# Substitutions in a nanobody against ribosomal protein L30e

The target was the 50S ribosomal protein L30e from the archaeon Candidatus Woesearchaeota, and the binder was a nanobody (VHH) of 121 residues.

Target sequence: MAKKKTIPFLQELKKLLETKKLVLGSERTIKLLKKNMLKKVILTINCDLKTLARIEKYAELSKVELQKTNYTNERLGTLCKKPFSISVIGVLE

Starting nanobody: QVQLQESGGGLVQAGGSLRLSCAASGRTDSIYDMGWFRQAPGKEREFVAAIDWSSGSTNYADSVKGRFTISRDNAKNTVYLQMNSLKPEDTAVYYCAARVPISEDISDLYWGQGTQVTVSS

Backbone model:
């Protein structure tokens, strides 16, 4: 993307953290995705391929936005100010 | 843009072996990982194996551990699946997948068109 008119991912994530609408972790996110309670799912580049494919299937069925980032789970954990790695984030409606 | 082409599928008797290949072309200089999935008739597509492109770290579904081996040739942008001790339940269309960073913030997942593996008893 040569020139952006949208908010960079890091700024978007910071705003999302303030909303308290984030669900952390793959199993919790998949559960809520199946219940149509999410508007978006955010994935790390190193989210295991099996989990990625499961989420992609359910998000397509539910028409939920997938944001496939190239950030690592370690980086995302740090950005979320957590002492653990985070591979998957769900964003509640 | 990345294109994936599987090959090596076919008919084999139970207990036999088969080797699948998947060649990536296009923008392949930044492949993150590649893997194999399979889908039997009337069933959901399921994970088989994956390999990290830089480290060579592998991961397998429990149903294939000890029988299947994933490997890569970075120079040829090709991933392989060596399938030994094949069983009728391994019968499926096998799909190759590749995950590729496409911009500073975004990655994408690419799929091949699949290759049929049929294991007869």
């Amino acid at each position: 993307m040569a020139k952006k008119k949208t908010i960079p991912f890091l700024q978007e994530l910071k705003k999302l953290l303030e909303t308290k609408k984030l669900v952390l972790g793959s199993e919790r996110t998949i559960k809520l995705l199946k219940k149509n309670m999410l508007k978006k799912v955010i994935l790390t580049i190193n989210c295991d391929l099996k989990t990625l494919a499961r989420i992609e299937k359910y998000a397509e069925l539910s028409k939920v936005e997938l944001q496939k980032t190239n950030y690592t789970n370690e980086r995302l954990g740090t950005l979320c100010k957590k002492p653990f790695s985070i591979s998957v984030i769900g964003v509640l409606e | 843009q990345v294109q994936l082409q599987e090959s090596g599928g076919g008919l084999v008797q139970a207990g036999g072996s088969l080797r699948l290949s998947c060649a990536a072309s296009g923008r392949t200089d930044s492949i993150y990982d590649m893997g194999w999935f399979r889908q039997a008739p009337g069933k959901e597509r399921e994970f088989v194996a994956a390999i990290d492109w830089s480290s060579g770290s592998t991961n397998y579904a429990d149903s294939v551990k000890g029988r299947f081996t994933i490997s890569r040739d970075n120079a040829k942008n090709t991933v392989y699946l060596q399938m030994n001790s094949l069983k009728p339940e391994d019968t499926a269309v096998y799909y190759c997948a590749a995950r590729v960073p496409i911009s500073e913030d975004i990655s994408d997942l690419y799929w091949g068109q699949g290759t049929q593996v049929t294991v007869s008893s």

The site combined a target loop from Ile45 to Asp48, the following helix bearing Leu49, Lys50, Leu52 and Ala53, and a strand and loop from Lys68 to Thr72, with Phe9 nearby. Residues are numbered sequentially along each chain, without an antibody numbering scheme. All structures and outcomes here were predicted by computation, not measured, and real binding may differ.

## Step 1: I106Y + S107E

The CDR3 substitutions I106Y + S107E were predicted to be strongly deleterious relative to the starting design. Binder Ile106 had only grazed target Lys68, Thr69 and Asn70, whereas Ser107 had paired its backbone with that of Lys68 and hydrogen bonded to the backbone of Thr69. The variant could not be placed reliably on the target. A new ring or charge may have disturbed this pairing, but the two effects were not separated.

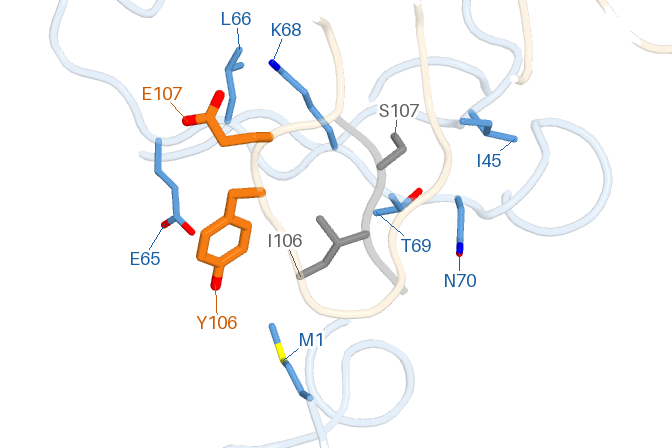
I106Y + S107E overlaid on the earlier pose near target Ile45, Lys68, Thr69 and Asn70, with old side chains in gray, new ones in orange and target residues in blue. These views use one predicted model apiece and draw its polar contacts as dashes; the text counts only contacts that most of the models share.

## Step 2: R99A

R99A, also in CDR3, was predicted to be highly deleterious. Binder Arg99 had hydrogen bonded to the backbone of target Ile45 and Cys47 while lying against Ile45 and Leu52. Alanine has neither the reach nor the side-chain donors for this, and no dependable binding mode emerged. In the starting design, the arginine seemed to supply an important hold on the target loop.

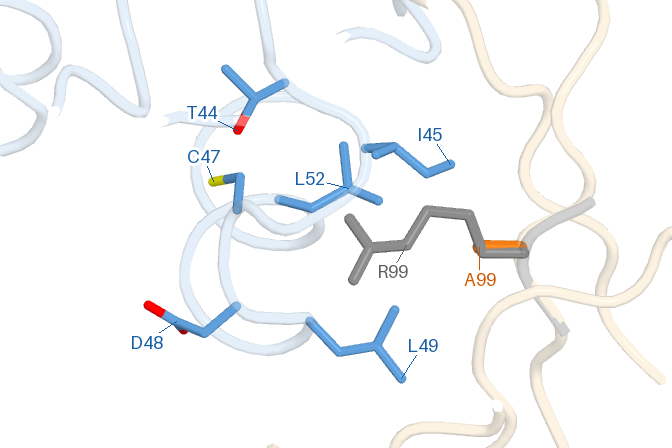
R99A superimposed on the earlier pose, with target Ile45, Cys47, Leu49 and Leu52.

## Step 3: D33S + D108I

Combining D33S in CDR1 with D108I in CDR3 was predicted to be severely deleterious, so the starting design remained the running best. Binder Asp33 had been in marginal contact with target Leu49, and binder Asp108 had formed a salt bridge with target Lys68. The variant's position was uncertain. Isoleucine cannot pair with a lysine's charge, which offered one explanation, although the serine could also have contributed.

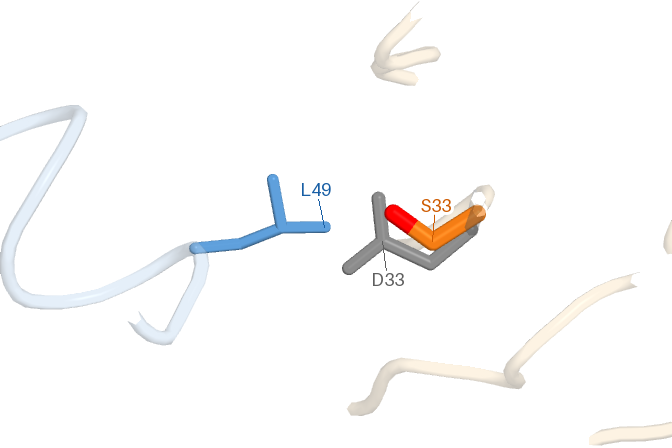
D33S beside target Leu49.

## Step 4: D33N

D33N was predicted to be beneficial and became the running best. Where the aspartate had merely brushed target Leu49, the asparagine packed against it. The two side chains are nearly the same size, so a plausible reading is that a neutral amide was easier to bury beside a leucine than a carboxylate was.

Contacts shifted elsewhere too. Binder Phe47 gained packing against target Leu49, while binder Asn59 settled against target Lys50 and the backbone of binder Tyr60 hydrogen bonded to that lysine. The salt bridge between binder Glu44 and target Lys57 disappeared, as did the hydrogen bonds from binder Arg99 to target Ile45 and Cys47.

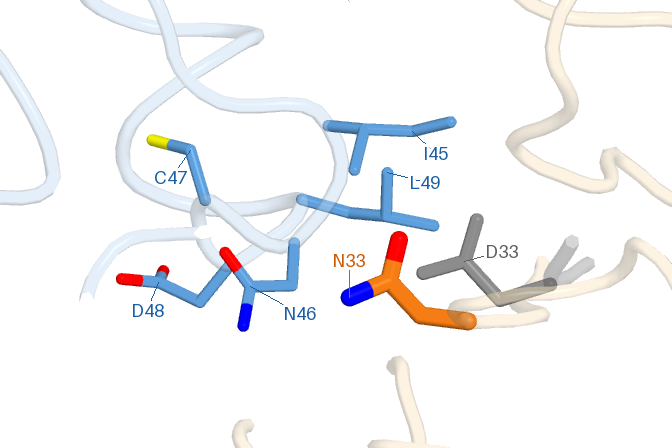
D33N with the target segment from Ile45 to Leu49.

## Step 5: R99A + S107A

Added to D33N, the pair R99A + S107A was predicted to be beneficial, and all three substitutions were carried forward. Binder Arg99 had by then been hydrogen bonding to the backbone of target Thr44 and resting on Ile45 and Leu52; Ala99 kept only a faint contact with Ile45. Binder Ala107 lost the serine's hydrogen bonds to target Thr69 and Asn70, but retained the backbone pairing with Lys68 and packed against Ile45 and Asn70.

Around them, binder Asn33 gained a hydrogen bond to the backbone of target Asn46, binder Pro101 met target Asn70, and binder Asp105 hydrogen bonded to target Tyr71. The contrast with step 2 suggested that Asn33 could take over the hold on the target loop, making the arginine dispensable. S107A came at the same time, however, so neither alanine could be credited individually.

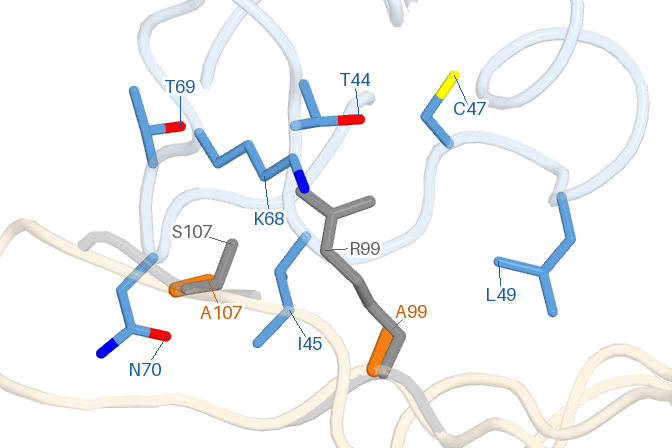
R99A + S107A among target Thr44, Ile45, Cys47, Lys68, Thr69 and Asn70.

## Step 6: N33D + A107P

The prediction for N33D + A107P was strongly deleterious. In the running best, binder Asn33 hydrogen bonded to the backbone of target Asn46 and Cys47 and lay against Leu49, while binder Ala107 paired with the backbone of target Lys68. The variant had no convincing placement. Either change could have been responsible, since aspartate restores a charge and lacks the amide's donor group, and proline has no backbone NH for strand-like pairing.

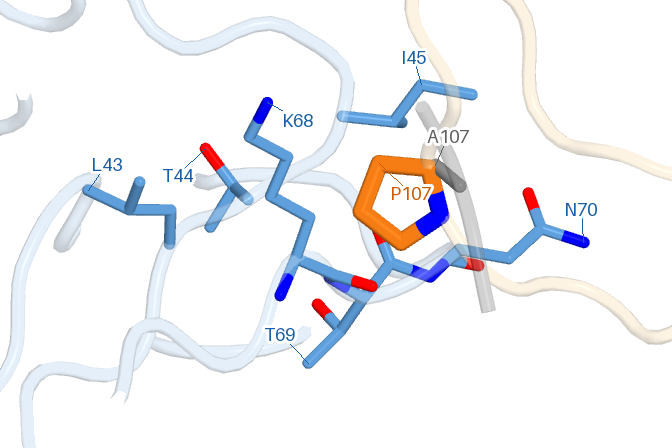
A107P laid onto the earlier pose, near target Ile45, Lys68, Thr69 and Asn70.

## Step 7: G35L + N59G

G35L + N59G, in CDR1 and CDR2 respectively, was predicted to be very deleterious. Binder Gly35 had sat just within reach of target Leu49, and binder Asn59 had packed against target Lys50. No reliable complex was obtained. A leucine may have crowded the space that Leu49 occupied, or the glycine may have removed support for Lys50 and loosened CDR2.

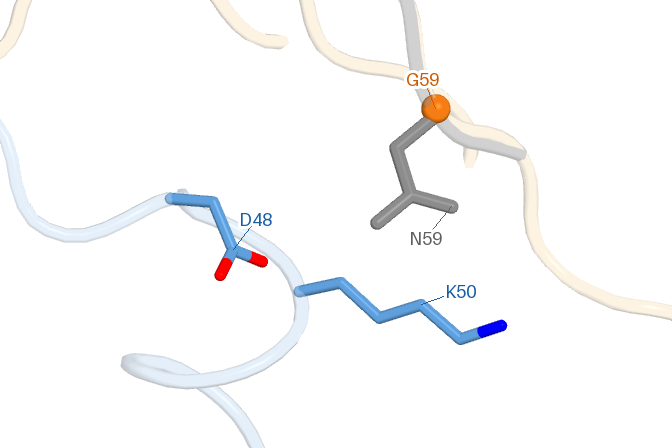
N59G overlaid on the earlier pose beside target Asp48 and Lys50.

## Step 8: M34L + D105A

Together, M34L + D105A were predicted to be sharply deleterious. Binder Met34 had hardly touched target Leu49, but binder Asp105 had been deeply involved: it packed against target Phe9 and Tyr71, hydrogen bonded to Tyr71 and the Phe9 backbone, and paired its main chain with Asn70. The variant could not be positioned with confidence. Losing the carboxylate seemed the likelier cause, though this pair did not isolate it.

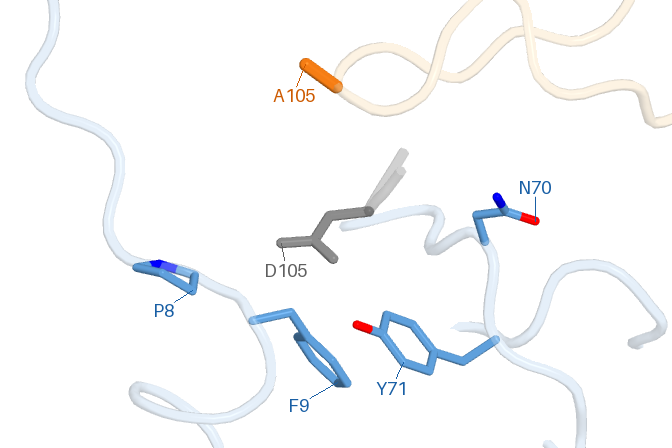
D105A superimposed on the earlier pose, with target Pro8, Phe9, Asn70 and Tyr71.

## Step 9: V100I + D108N

The CDR3 pair V100I + D108N was predicted to be strongly deleterious. Binder Val100 had skimmed target Ile45, and binder Asp108 had held the salt bridge to target Lys68. Although the changes only added a carbon and neutralized a charge, the binding mode became uncertain. The lost charge was a natural suspect, but this step alone could not clear the isoleucine.

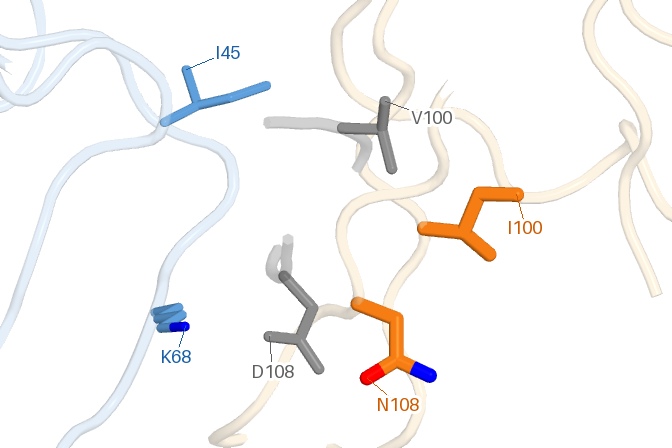
V100I + D108N with target Ile45 and Lys68.

## Step 10: M34W

M34W was predicted to be neutral, and the running best kept its methionine. Both side chains made only glancing contact with target Leu49. This position usually points into the core of a nanobody, which may explain why a much larger residue added nothing to the interface.

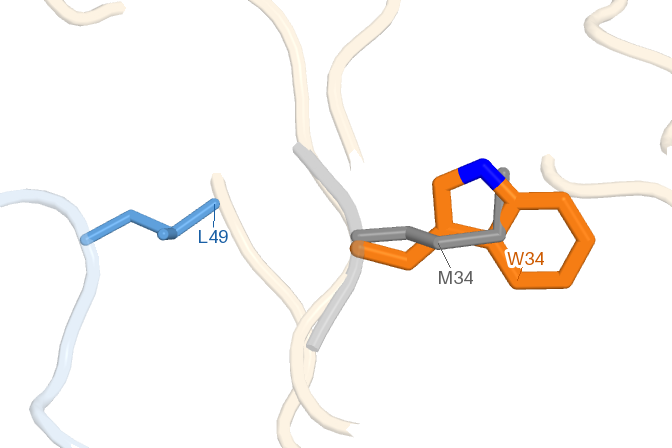
M34W near target Leu49.

## Step 11: V100P

For V100P, the predicted effect was severely deleterious. Binder Val100 had made just a light contact with target Ile45, too little to explain why the variant lacked a reliable placement. Proline restricts the backbone, so it may have altered the path of CDR3 leading into the residues that met the target.

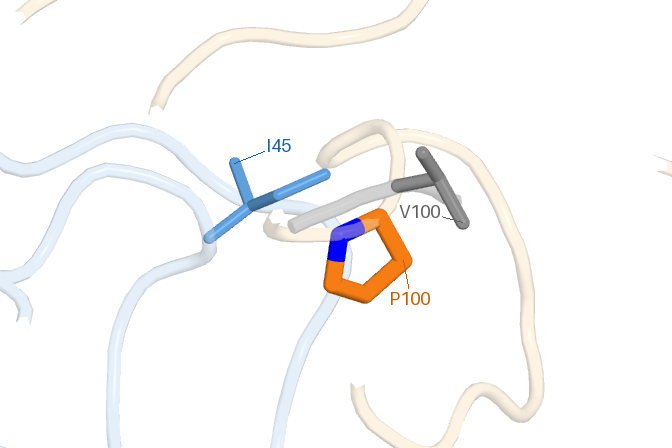
V100P laid onto the earlier pose beside target Ile45.

## Step 12: D108N

On its own, D108N was predicted to be highly deleterious. Binder Asp108 had paired with target Lys68, and with an amide in its place no trustworthy complex was found. Because asparagine preserves the shape while removing the charge, the result pointed to the salt bridge as the important feature. D108N was thus sufficient to account for step 9, and the same reasoning fitted step 3.

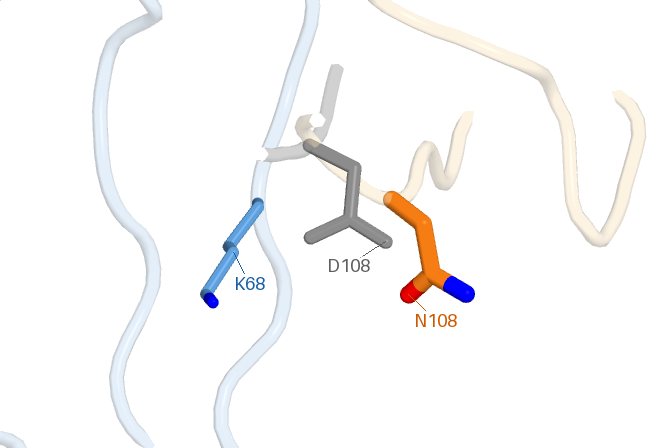
D108N beside target Lys68.

## Step 13: D52E

The CDR2 substitution D52E was predicted to be essentially neutral and was not retained. Binder Asp52 had lain at the fringe of the interface, scarcely reaching target Asn46, and glutamate did the same. The longer side chain kept the charge and found no new partner.

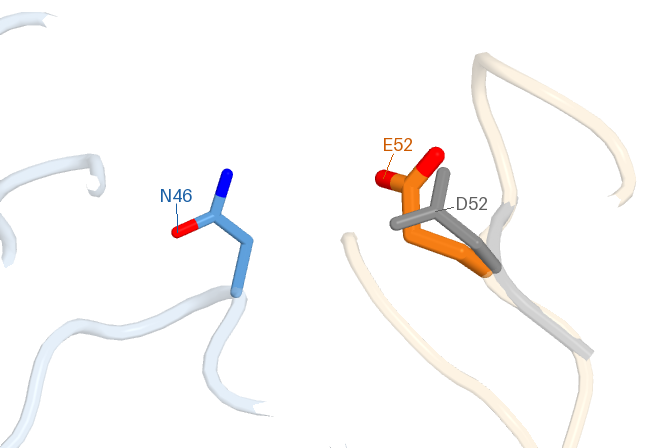
D52E near target Asn46.

## Step 14: A97L

A97L, at the base of CDR3, was predicted to be strongly deleterious. Binder Ala97 had been in slight contact with target Leu49, and the leucine variant had no well-defined position on the target. As with Gly35 in step 7, a small residue here may have left room for Leu49 or for neighboring binder side chains. A sparse contact need not mean that there is a cavity to fill.

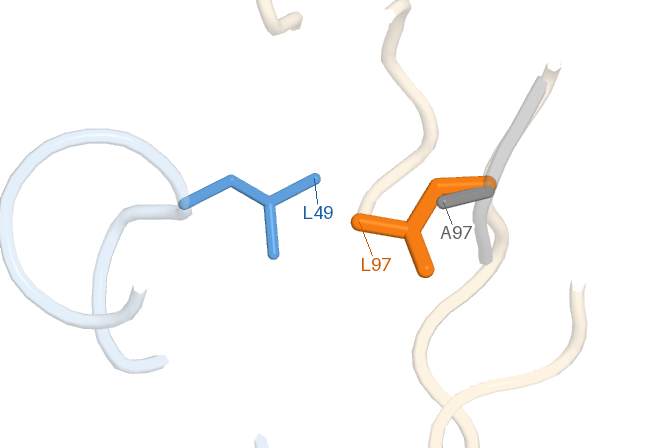
A97L overlaid on the earlier pose near target Leu49.

## Step 15: P101V

The predicted consequence of P101V was heavily deleterious. Binder Pro101 had packed against both target Ile45 and Asn70, spanning two segments of the site. Valine is also small and nonpolar, yet the variant could not be placed dependably. This suggested that the shape of the ring, or its restraint on the CDR3 backbone, mattered more than hydrophobicity alone.

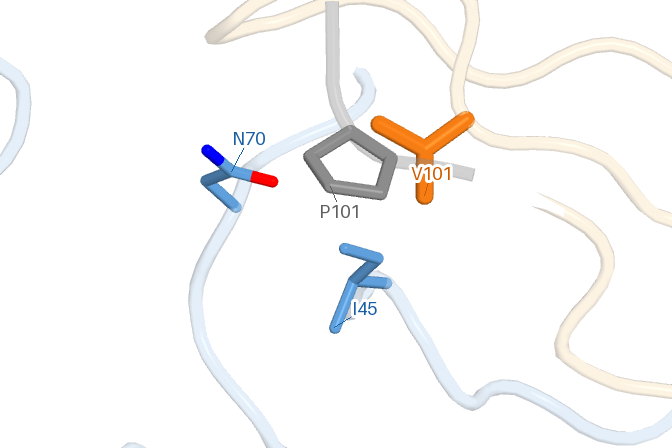
P101V with target Ile45 and Asn70.

## Step 16: D105N

D105N was predicted to be deleterious by a wide margin. Binder Asn105 kept the main-chain hydrogen bond with target Asn70, but lost the aspartate's packing and hydrogen bonds with Phe9 and Tyr71. A carboxylate can accept hydrogen bonds on both oxygens, which would suit a backbone NH and a tyrosine hydroxyl. Turning one oxygen into a donor group probably spoiled that arrangement.

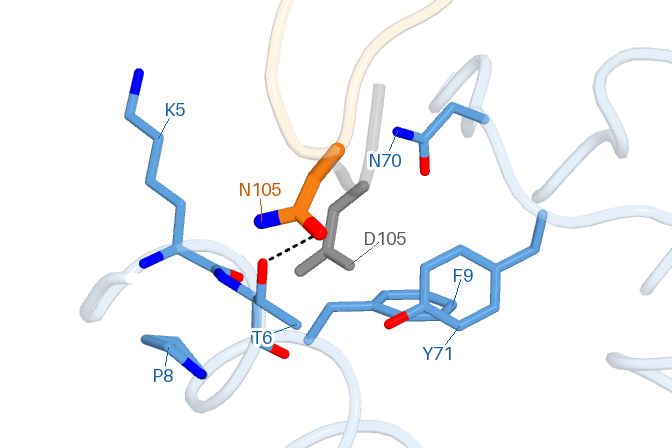
D105N among target Pro8, Phe9, Asn70 and Tyr71.

## Step 17: D105E + A107H

D105E + A107H was predicted to be deleterious, though less so than D105N. Binder Glu105 likewise retained only the backbone bond to target Asn70. Binder His107 kept the pairing with target Lys68, packed against Ile45 and Lys68, and added hydrogen bonds along Lys68, Thr69 and Asn70. The backbone of binder Ile106 also bonded to target Asn70, while binder Tyr32 lost contact with target Thr72.

The added contacts did not make a better design. Glutamate may have been too long to seat its charge by Phe9 and Tyr71, although the histidine's own effect remained unknown.

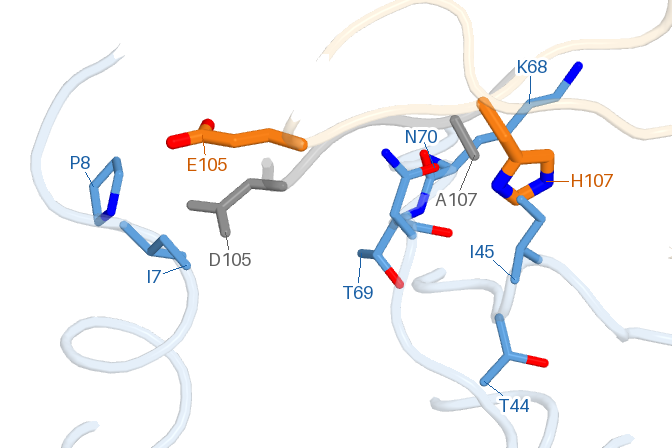
D105E + A107H with target Pro8, Ile45, Lys68, Thr69 and Asn70.

## The best design

The overall best was the design from step 5, carrying D33N + R99A + S107A. It was predicted to be far better than the starting nanobody, and its interface was modelled with confidence.

Final nanobody: QVQLQESGGGLVQAGGSLRLSCAASGRTDSIYNMGWFRQAPGKEREFVAAIDWSSGSTNYADSVKGRFTISRDNAKNTVYLQMNSLKPEDTAVYYCAAAVPISEDIADLYWGQGTQVTVSS

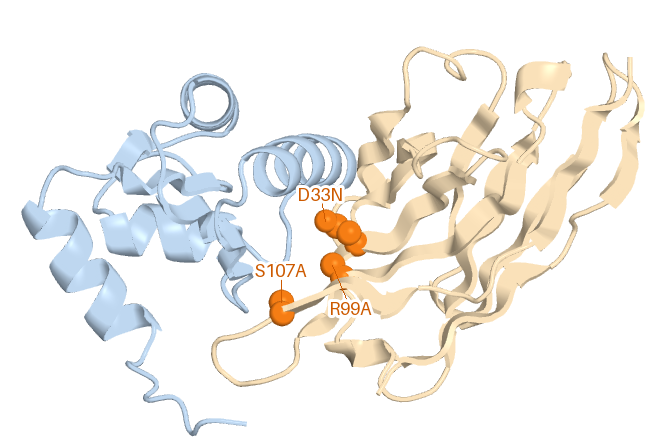
The whole final complex, with the target in pale blue, the binder in pale orange and the side chains from D33N + R99A + S107A as orange spheres.

## What this target wants from a binder

The predictions favored a CDR3 running along target Lys68 to Asn70, held by backbone hydrogen bonds from binder Ser103, Glu104, Asp105 and Ala107. Three binder side chains there each failed to tolerate a modest replacement: Asp105, facing target Phe9 and Tyr71; Asp108, paired with target Lys68; and Pro101, against target Ile45 and Asn70.

At the target's Ile45 to Leu49 segment, the predictions preferred a neutral amide at binder position 33, able to bond to the loop backbone, with Tyr32 packed alongside. With Asn33 present, alanines at binder positions 99 and 107 were favored as a pair. Target Leu49 lay against the nonpolar binder residues Phe37, Phe47 and Ala50, and target Leu52 against binder Leu109. Target Lys50 was met by binder Phe47, Asn59, the Tyr60 backbone and a salt bridge from Asp62, despite the like charge of binder Lys65 nearby.

The predictions argued against neutralizing binder Asp105 or Asp108, adding bulk at position 97, putting proline at position 100, or removing Arg99 alone while position 33 was still aspartate. Bulk at position 35 and proline at 107 were also suspect, though tested only in pairs. The substitutions tried alone at the peripheral positions 34 and 52 were tolerated but offered no predicted gain.